# A nanobody against very short patch repair endonuclease

We begin with a nanobody that sits against very short patch repair endonuclease, a DNA repair enzyme from Azotobacter chroococcum. Every structure and outcome I describe comes from computer prediction, not measurement.

The target: MRSVRRENTTPEIKVRKALHRLGYRFRLHDKSLPGSPDIVLKKFKTVIFVHGCFWHRHPMCKYTTFPKTRIEFWSKKFDANIIRDNLNTGKLTNMGWNVLIIWECQTKDPSFLDQLLLTLRPIEKTSNG

The starting nanobody: EVQLVESGGGLVQPGGSLRLSCAASGFTLIDFRMAWFRQAPGKEREFVAESFPGGGANYGASVVGRFTMSRDDSKNTVYLQMNSLRAEDTAVYYCAAETFDPDGNRLDYWGQGTLVTVSS

Computed backbone of the complex, before any changes:
């Protein structure tokens, strides 16, 4: 099986299965939106990006190692990813979307993943000051 | 043309060893995350091992301590040394490669797989 484009990664599949199990309806890989979000939840005006920790530089994560050779090459590659991620998030937010980032390491803990996805549901309003 | 070609699969007795190879052509491994996955009949694809650029490897819980992944960037090849094989290791083993291009698109390549059968 060959692919030139990012689709159907193991972390993405884990997130999709959790969303389905939790009763969400969603669309995949919407190329009309900035950054082509992996998952789109129109009912909640929310997009989900499933990020590899190494590539998108998850802070304080054991999987976010840095290569010890060709340091300038890797620095530029990671910086470009981070800049692009921030730009896309900003564009999506300006369009009214909520943006949820799920890191690959977070998909390794099904209980944590379920808790994270349940935050997409509206919280019952309380009286506030 | 981009290709990943796995080899080294076959029939082996429980407790035996096999070494899988994955030769890449059409791109250089040095910039890629390389990984092994496996899929047994009727089961979901399972993560086995991965190696990120710059070295190091991570393993799935079911194989840690028994399998060792290595990469030889000069030969454009990754290896999976499988020791202490068990019947539950029977599966088609797939090599995969992942990177990002300058435009931020994820490039993801998969091999066709090599069958490993562990049977007494």
């Amino acid at each position: 099986m060959r692919s030139v484009r990012r689709e159907n990664t193991t972390p993405e599949i884990k997130v999709r299965k959790a969303l389905h199990r939790l009763g969400y309806r969603f669309r995949l890989h919407d190329k009309s939106l900035p950054g082509s979000p992996d998952i789109v939840l129109k009912k909640f005006k929310t997009v989900i990006f499933v990020h590899g920790c190494f590539w998108h530089r998850h802070p304080m994560c054991k999987y976010t190692t840095f290569p010890k050779t060709r340091i300038e090459f890797w620095s530029k590659k990671f910086d470009a990813n981070i800049i692009r991620d921030n730009l896309n998030t900003g564009k999506l937010t300006n369009m009214g979307w909520n943006v949820l980032i799920i890191w690959e390491c977070q998909t390794k803990d099904p209980s944590f993943l379920d808790q994270l996805l349940l935050t997409l549901r509206p919280i019952e309003k309380t009286s506030n000051g | 043309e981009v290709q990943l070609v796995e080899s080294g699969g076959g029939l082996v007795q429980p407790g035996g060893s096999l070494r899988l190879s994955c030769a890449a052509s059409g791109f250089t491994l040095i910039d890629f995350r390389m990984a092994w996955f496996r899929q047994a009949p009727g089961k979901e694809r399972e993560f086995v091992a991965e190696s990120f650029p710059g070295g190091g490897a991570n393993y799935g819980a079911s194989v840690v301590g028994r399998f060792t992944m290595s990469r030889d960037d000069s030969k454009n090849t990754v290896y999976l040394q499988m020791n202490s094989l068990r019947a539950e290791d029977t599966a088609v083993y797939y090599c995969a490669a992942e990177t990002f291009d300058p435009d931020g698109n994820r490039l993801d390549y998969w091999g066709q797989g090599t069958l490993v059968t562990v049977s007494s």

Numbering runs sequentially along each chain, with no antibody scheme.

The binder's CDR2 rests on an aromatic patch, with F52 against target F54 and P53 against target F54 and W74. In CDR3, F100 lies on target W55 and H56, and the rest of the loop reaches toward the target's N-terminal stretch. Salt bridges join binder E1, D31, R33 and E44 to target R2, R70, E104 and K17, respectively. This design is the current lead, and each variant is made from whichever design holds that place.

## P53K

Here's my read on P53K: probably a large loss in affinity. The CDR2 proline sits against target F54 and W74, and with lysine the binder finds no reliable pose. I infer that a compact, rigid ring suits these aromatics better than a flexible, charged chain. We keep proline.

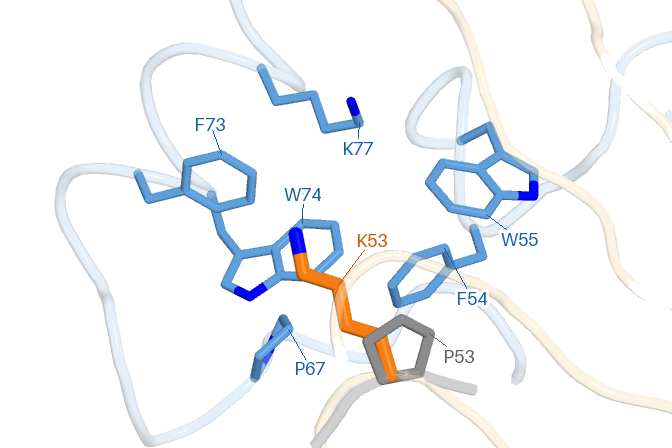
P53K laid onto the earlier pose near target F54, W55 and W74, with the old side chain gray, the new one orange and target residues blue. Each close-up shows one of several predicted models, with close polar atoms joined by dashes; the description keeps to bonds found in a majority of the models.

## E50F, R106T and Y109S

With E50F, R106T and Y109S, the predicted association deteriorates sharply. In the current lead, CDR2's E50 lies near the like charge of target E104, while CDR3's R106 and Y109 touch target T9 and S3. The variant has no dependable pose, so I can't apportion the blame, and all three are dropped.

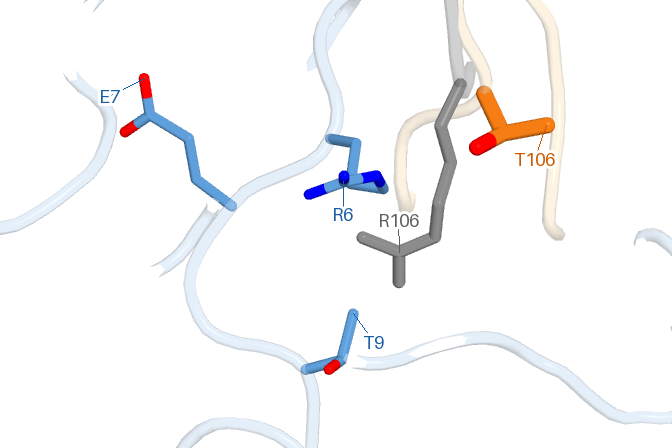
R106T laid onto the earlier pose, beside target R6, E7 and T9.

## L107E

Consider L107E. Relative to the current lead, predicted affinity is lowered. This CDR3 leucine has no consistent target contact, whereas glutamate lies against target R5. Binder R106 gains a salt bridge to target E12, and binder E1 loses its bridge to target R2. These contacts don't readily explain the decline. Leucine stays.

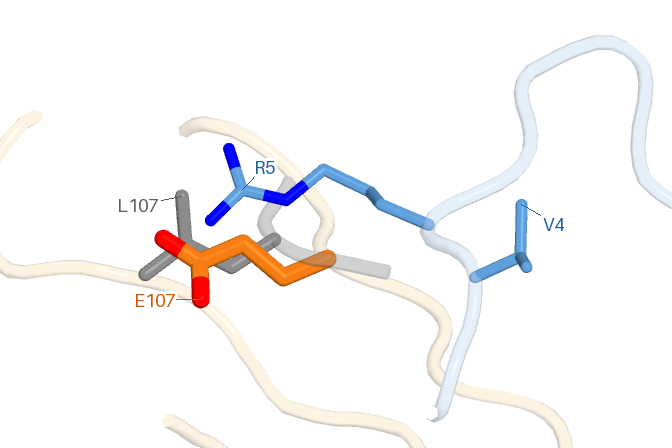
L107E with target V4 and R5.

## R33I, N58Y and F100T

Predicted binding after R33I, N58Y and F100T is about unchanged. In CDR1, I33 touches target F54 and W55 but gives up arginine's bridge to target E104. In CDR2, Y58 meets target Y63, as asparagine does. T100 keeps target W55, loses H56 and adds a hydrogen bond to K77.

The pose shifts, and binder R106 now pairs with target E104. Gains and losses may cancel, and the current lead stands.

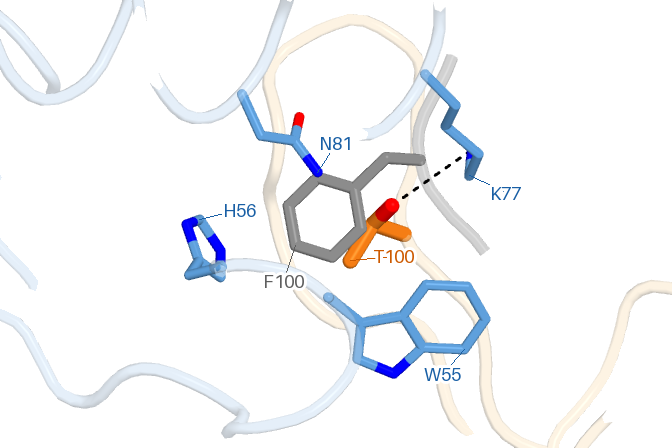
F100T with target W55, H56, K77 and N81.

## F52I, R106Y and Y109L

Judged against the current lead, F52I, R106Y and Y109L give greatly diminished binding in the prediction. They replace the binder side chains touching target F54, T9 and S3, and no trustworthy pose emerges. Losing two aromatic rings could matter, as could losing the arginine. None is carried forward.

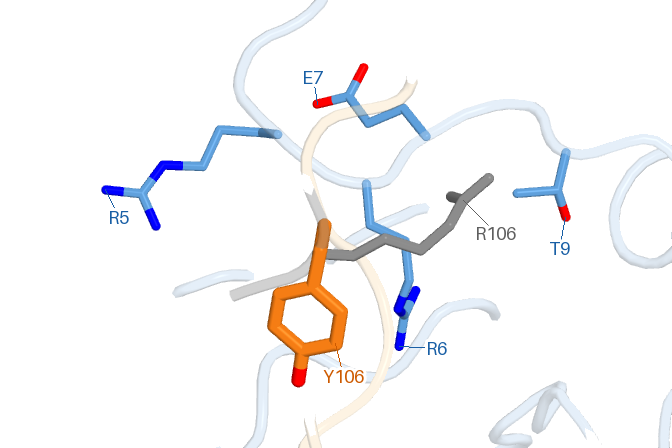
R106Y laid onto the earlier pose, near target R5, R6, E7 and T9.

## F52Y, F100L and D108L

My read on F52Y, F100L and D108L is a probable gain in affinity. Y52 keeps an aromatic ring on target F54. L100 retains target W55 and H56 and also reaches N81. In CDR3, L108 grazes target V4 and R5, as aspartate does, and now T9 too.

Elsewhere, binder N105 gains a hydrogen bond to target R6 and framework W110 meets target V4, while binder D31 and R33 lose contact with target F73 and W55. CDR3 may be seating better, though this variant can't separate the three mutations. It becomes the current lead.

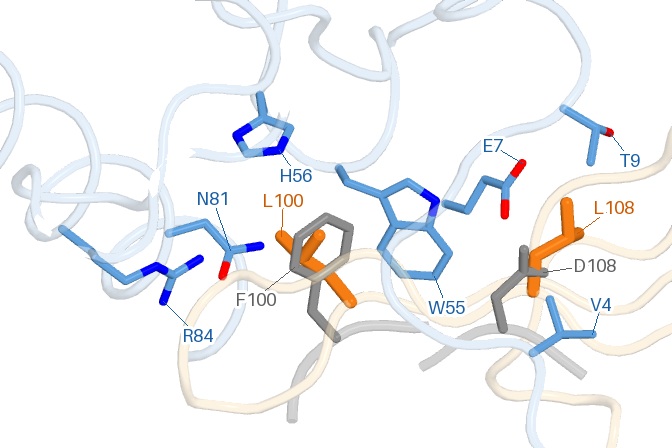
F100L and D108L with target V4, T9, W55, H56 and N81.

## L100N

With L100N, the modelled association deteriorates badly, and no credible pose remains. Asparagine is close to leucine in size, but offers a polar amide to target W55 and H56. I suspect this site wants some nonpolar surface, which even the earlier threonine supplies through its methyl group. Leucine stays.

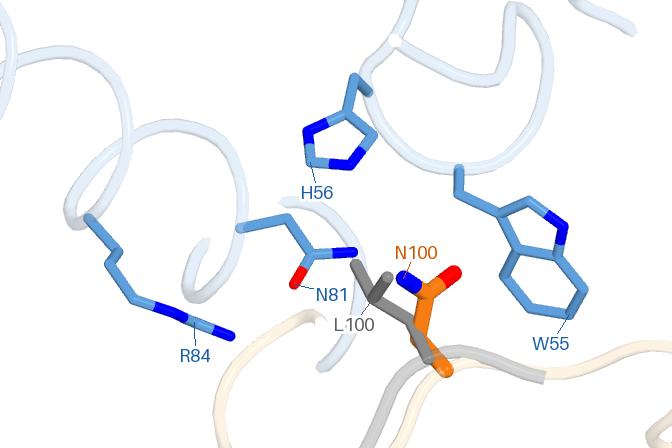
L100N with target W55, H56, N81 and R84.

## Y52R

Consider Y52R. Predicted affinity falls far below that of the current lead, and the binder has no settled pose. Phenylalanine and tyrosine both lay a ring against target F54, and arginine's charged chain is apparently a poor substitute. We keep tyrosine.

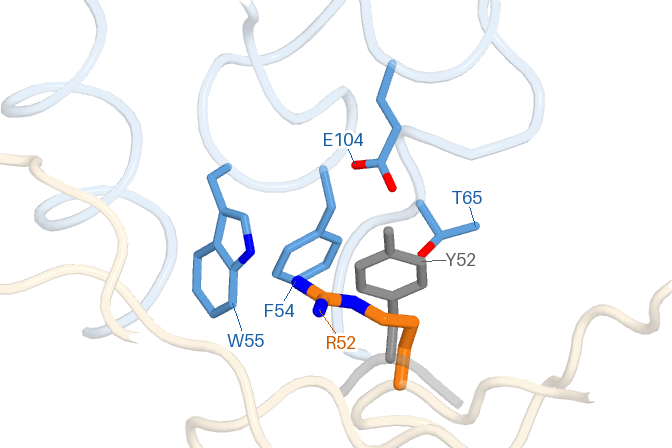
Y52R laid onto the earlier pose, with target F54, W55, T65 and E104.

## D31E, L100Y and L108S

Predicted binding after D31E, L100Y and L108S is greatly reduced. In CDR1, E31 keeps the bridge to target R70 and adds contact with F73. Y100 hydrogen-bonds to target H56 but loses N81, and S108 makes a backbone hydrogen bond with target R5. Binder N105 and W110 lose their holds on target R6 and V4. The new hydrogen bonds apparently don't make up for what is lost, and all three mutations are set aside.

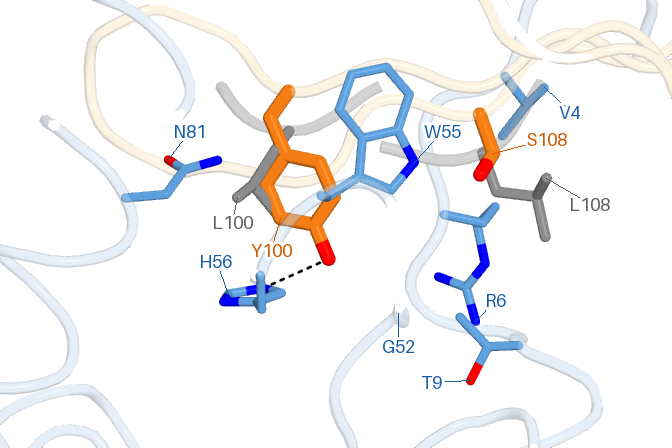
L100Y and L108S with target V4, R6, T9, W55 and H56.

## L100F

Judged against the current lead, L100F confers diminished predicted binding. The restored phenylalanine still touches target W55 and H56, but misses N81, and binder W110 loses target V4. This isolates one of the three mutations we adopted: in this background leucine is favored, perhaps because its branched shape fits better than a flat ring. We keep it.

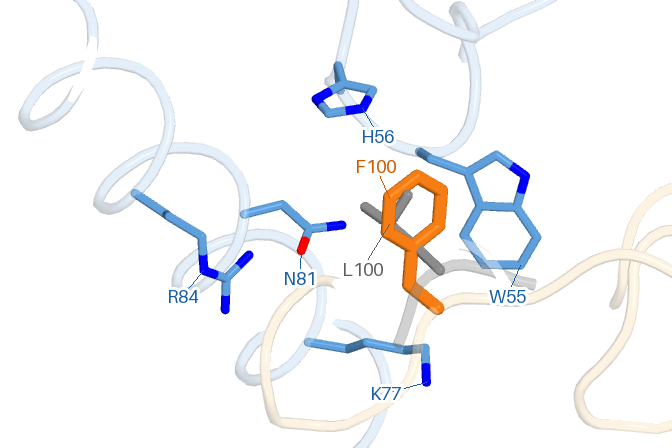
L100F with target W55, H56, K77 and N81.

## L108M

Here's my read on L108M: probably a gain in affinity. Where leucine only brushes target V4, R5 and T9, methionine settles against T9, perhaps helped by its longer, more flexible chain.

The neighbors adjust too. Binder E98 hydrogen-bonds to target W55, the backbone of binder G104 bonds to target H56, and binder R106 bridges to target E12. Binder R33 loses its bridge to target E104, and binder L100 and P102 lose backbone bonds to target K77 and R84. The benefit may therefore be spread along the loop. This is now the current lead.

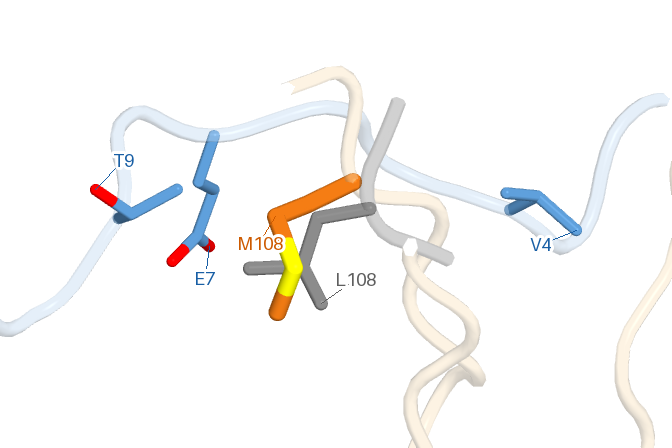
L108M with target V4, E7 and T9.

## G54D, L100D and M108T

With G54D, L100D and M108T, the association is predicted to deteriorate severely. In CDR2, D54 contacts target P67, which glycine only skims, and hydrogen-bonds to target T69. D100 bonds to target N81 but loses H56. T108 only grazes target T9, and binder R106 loses its bridge to target E12. Trading two hydrophobic side chains for polar ones is a plausible cause, and the current lead stands.

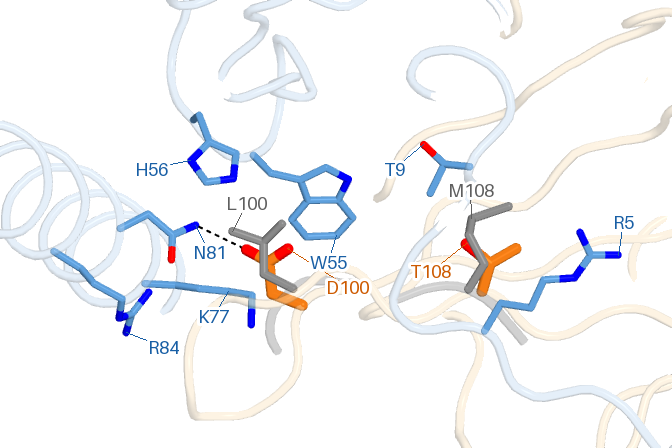
L100D and M108T with target T9, W55, H56 and N81.

## R106G

Consider R106G. Relative to the current lead, expected affinity is drastically lowered. By now this arginine hydrogen-bonds to target T9, lies along T9 and E12, and bridges to both target E12 and E104. Glycine offers none of that and may loosen the loop, and no convincing pose is found. Arginine stays.

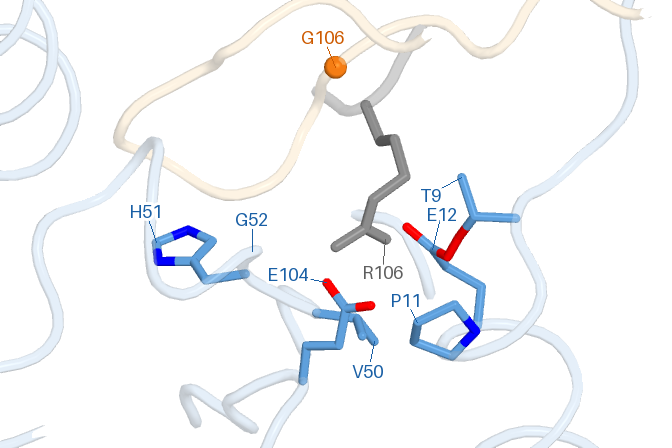
R106G laid onto the earlier pose, with target T9, P11, E12 and E104.

## G104Q, N105E and R106H

Predicted binding after G104Q, N105E and R106H is steeply reduced, with no reliable pose. In the current lead, binder G104 bonds through its backbone to target H56, and binder N105 bonds to the backbone of target G35 and S36. Losing R106 might suffice to explain this, so we learn little about its neighbors. All three are dropped.

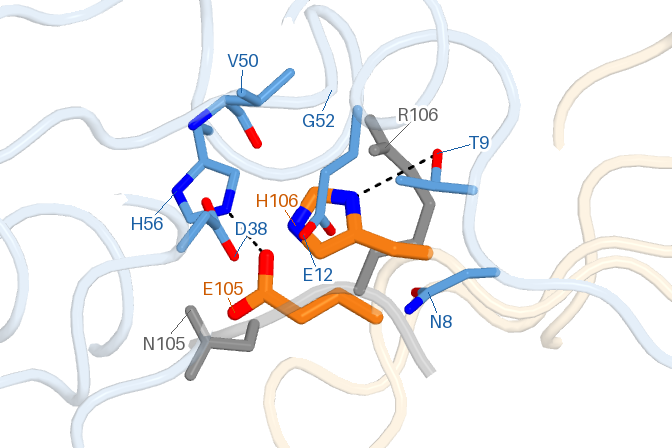
R106H and N105E with target T9, E12, D38 and H56.

## R106N

Judged against the current lead, R106N gives much weaker predicted binding. Asparagine only brushes target T10, and both of arginine's salt bridges are gone. Binder D103 also loses its backbone bond to target R84, and binder M108 leaves target T9. Together with glycine, this suggests that the position needs reach and positive charge. We keep arginine.

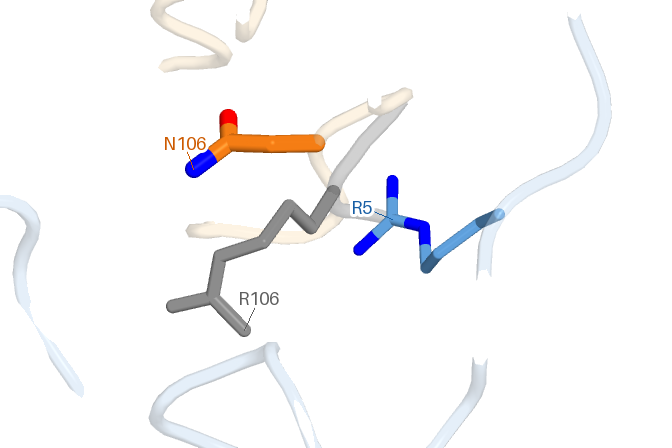
R106N near target R5, with the old binder laid onto the new pose.

## I30W, G104E and N105L

My read on I30W, G104E and N105L is a probable large loss in affinity. CDR1's I30 only skims target R70 and W74, and tryptophan adds bulk there. Binder E104 puts a charged side chain where glycine approaches target H56, and L105 lacks the amide that bonds to the target backbone. With no dependable pose, I can't choose among these causes. None is kept.

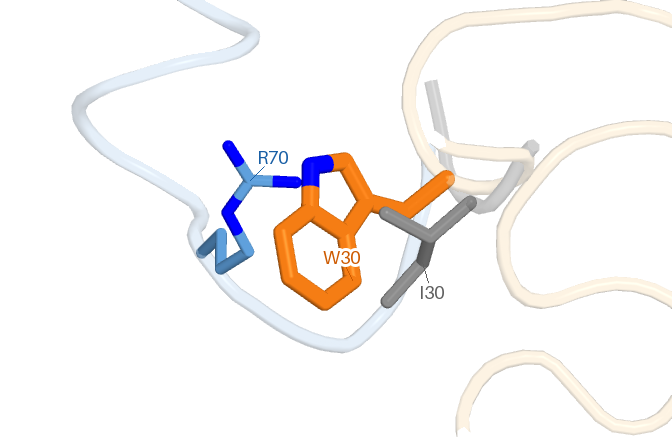
I30W laid onto the earlier pose, beside target R70.

## Y52K, P53N and G54Y

With Y52K, P53N and G54Y, the predicted association deteriorates markedly, and the binder finds no clear pose. CDR2 loses both rings that rest on target F54 and gains bulk near target P67. This fits the single mutations at binder positions 52 and 53, but leaves G54Y unresolved. The current lead stands.

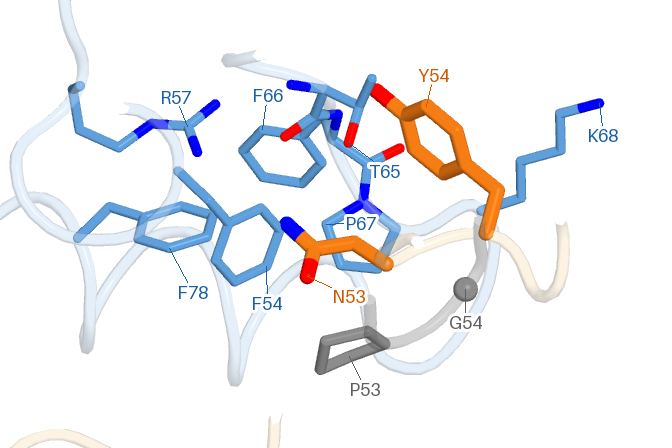
G54Y and P53N laid onto the earlier pose, with target F54, T65, P67 and K68.

## F32S

Consider F32S. Relative to the current lead, predicted affinity is lowered a great deal. This CDR1 phenylalanine only just reaches target W55, and serine has no lasting contact. So small a contact doesn't explain the drop; perhaps the ring supports the binder's own loops. Phenylalanine stays.

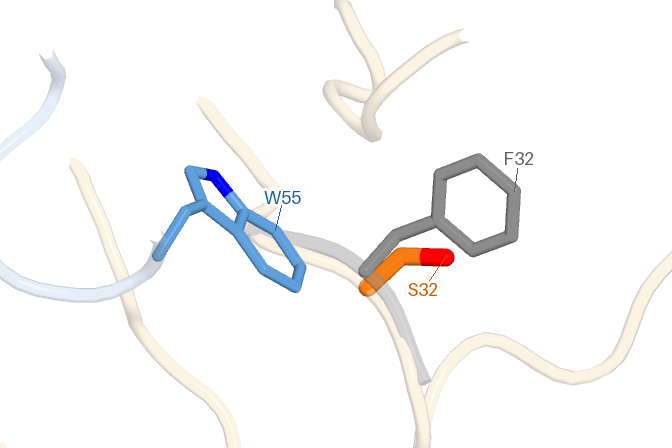
F32S beside target W55.

## What this target wants from a binder

The best design overall carries F52Y, F100L and D108M. It has a confidently modelled interface and is predicted to bind far better than the start.

Its sequence: EVQLVESGGGLVQPGGSLRLSCAASGFTLIDFRMAWFRQAPGKEREFVAESYPGGGANYGASVVGRFTMSRDDSKNTVYLQMNSLRAEDTAVYYCAAETLDPDGNRLMYWGQGTLVTVSS

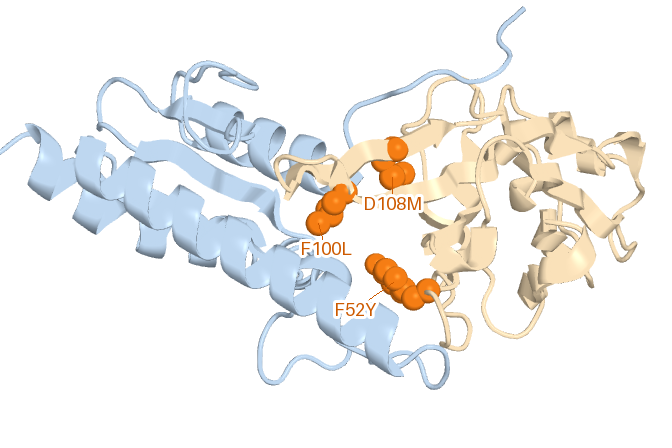
The whole final complex, with the target pale blue, the binder pale orange and side chains that differ from the start as orange spheres.

The predictions favor covering the target's aromatic patch with an aromatic ring at binder position 52, against target F54, and proline at 53, against target F54 and W74. At binder position 100, on target W55 and H56, they favor leucine over phenylalanine and strongly over asparagine. Threonine is tolerated there in one combination.

Further along CDR3, they favor arginine at 106, reaching target E12 and E104, and methionine at 108, against target T9. Binder G104 and N105 supply hydrogen bonds, and binder D31 and E44 keep salt bridges to target R70 and K17, though none of those four is tested alone.

What should you avoid? The predictions argue against long, positively charged side chains at binder positions 52 and 53, shortening R106, and placing glutamate at 107. They also favor keeping binder F32, a reminder that a residue with very little target contact can still matter.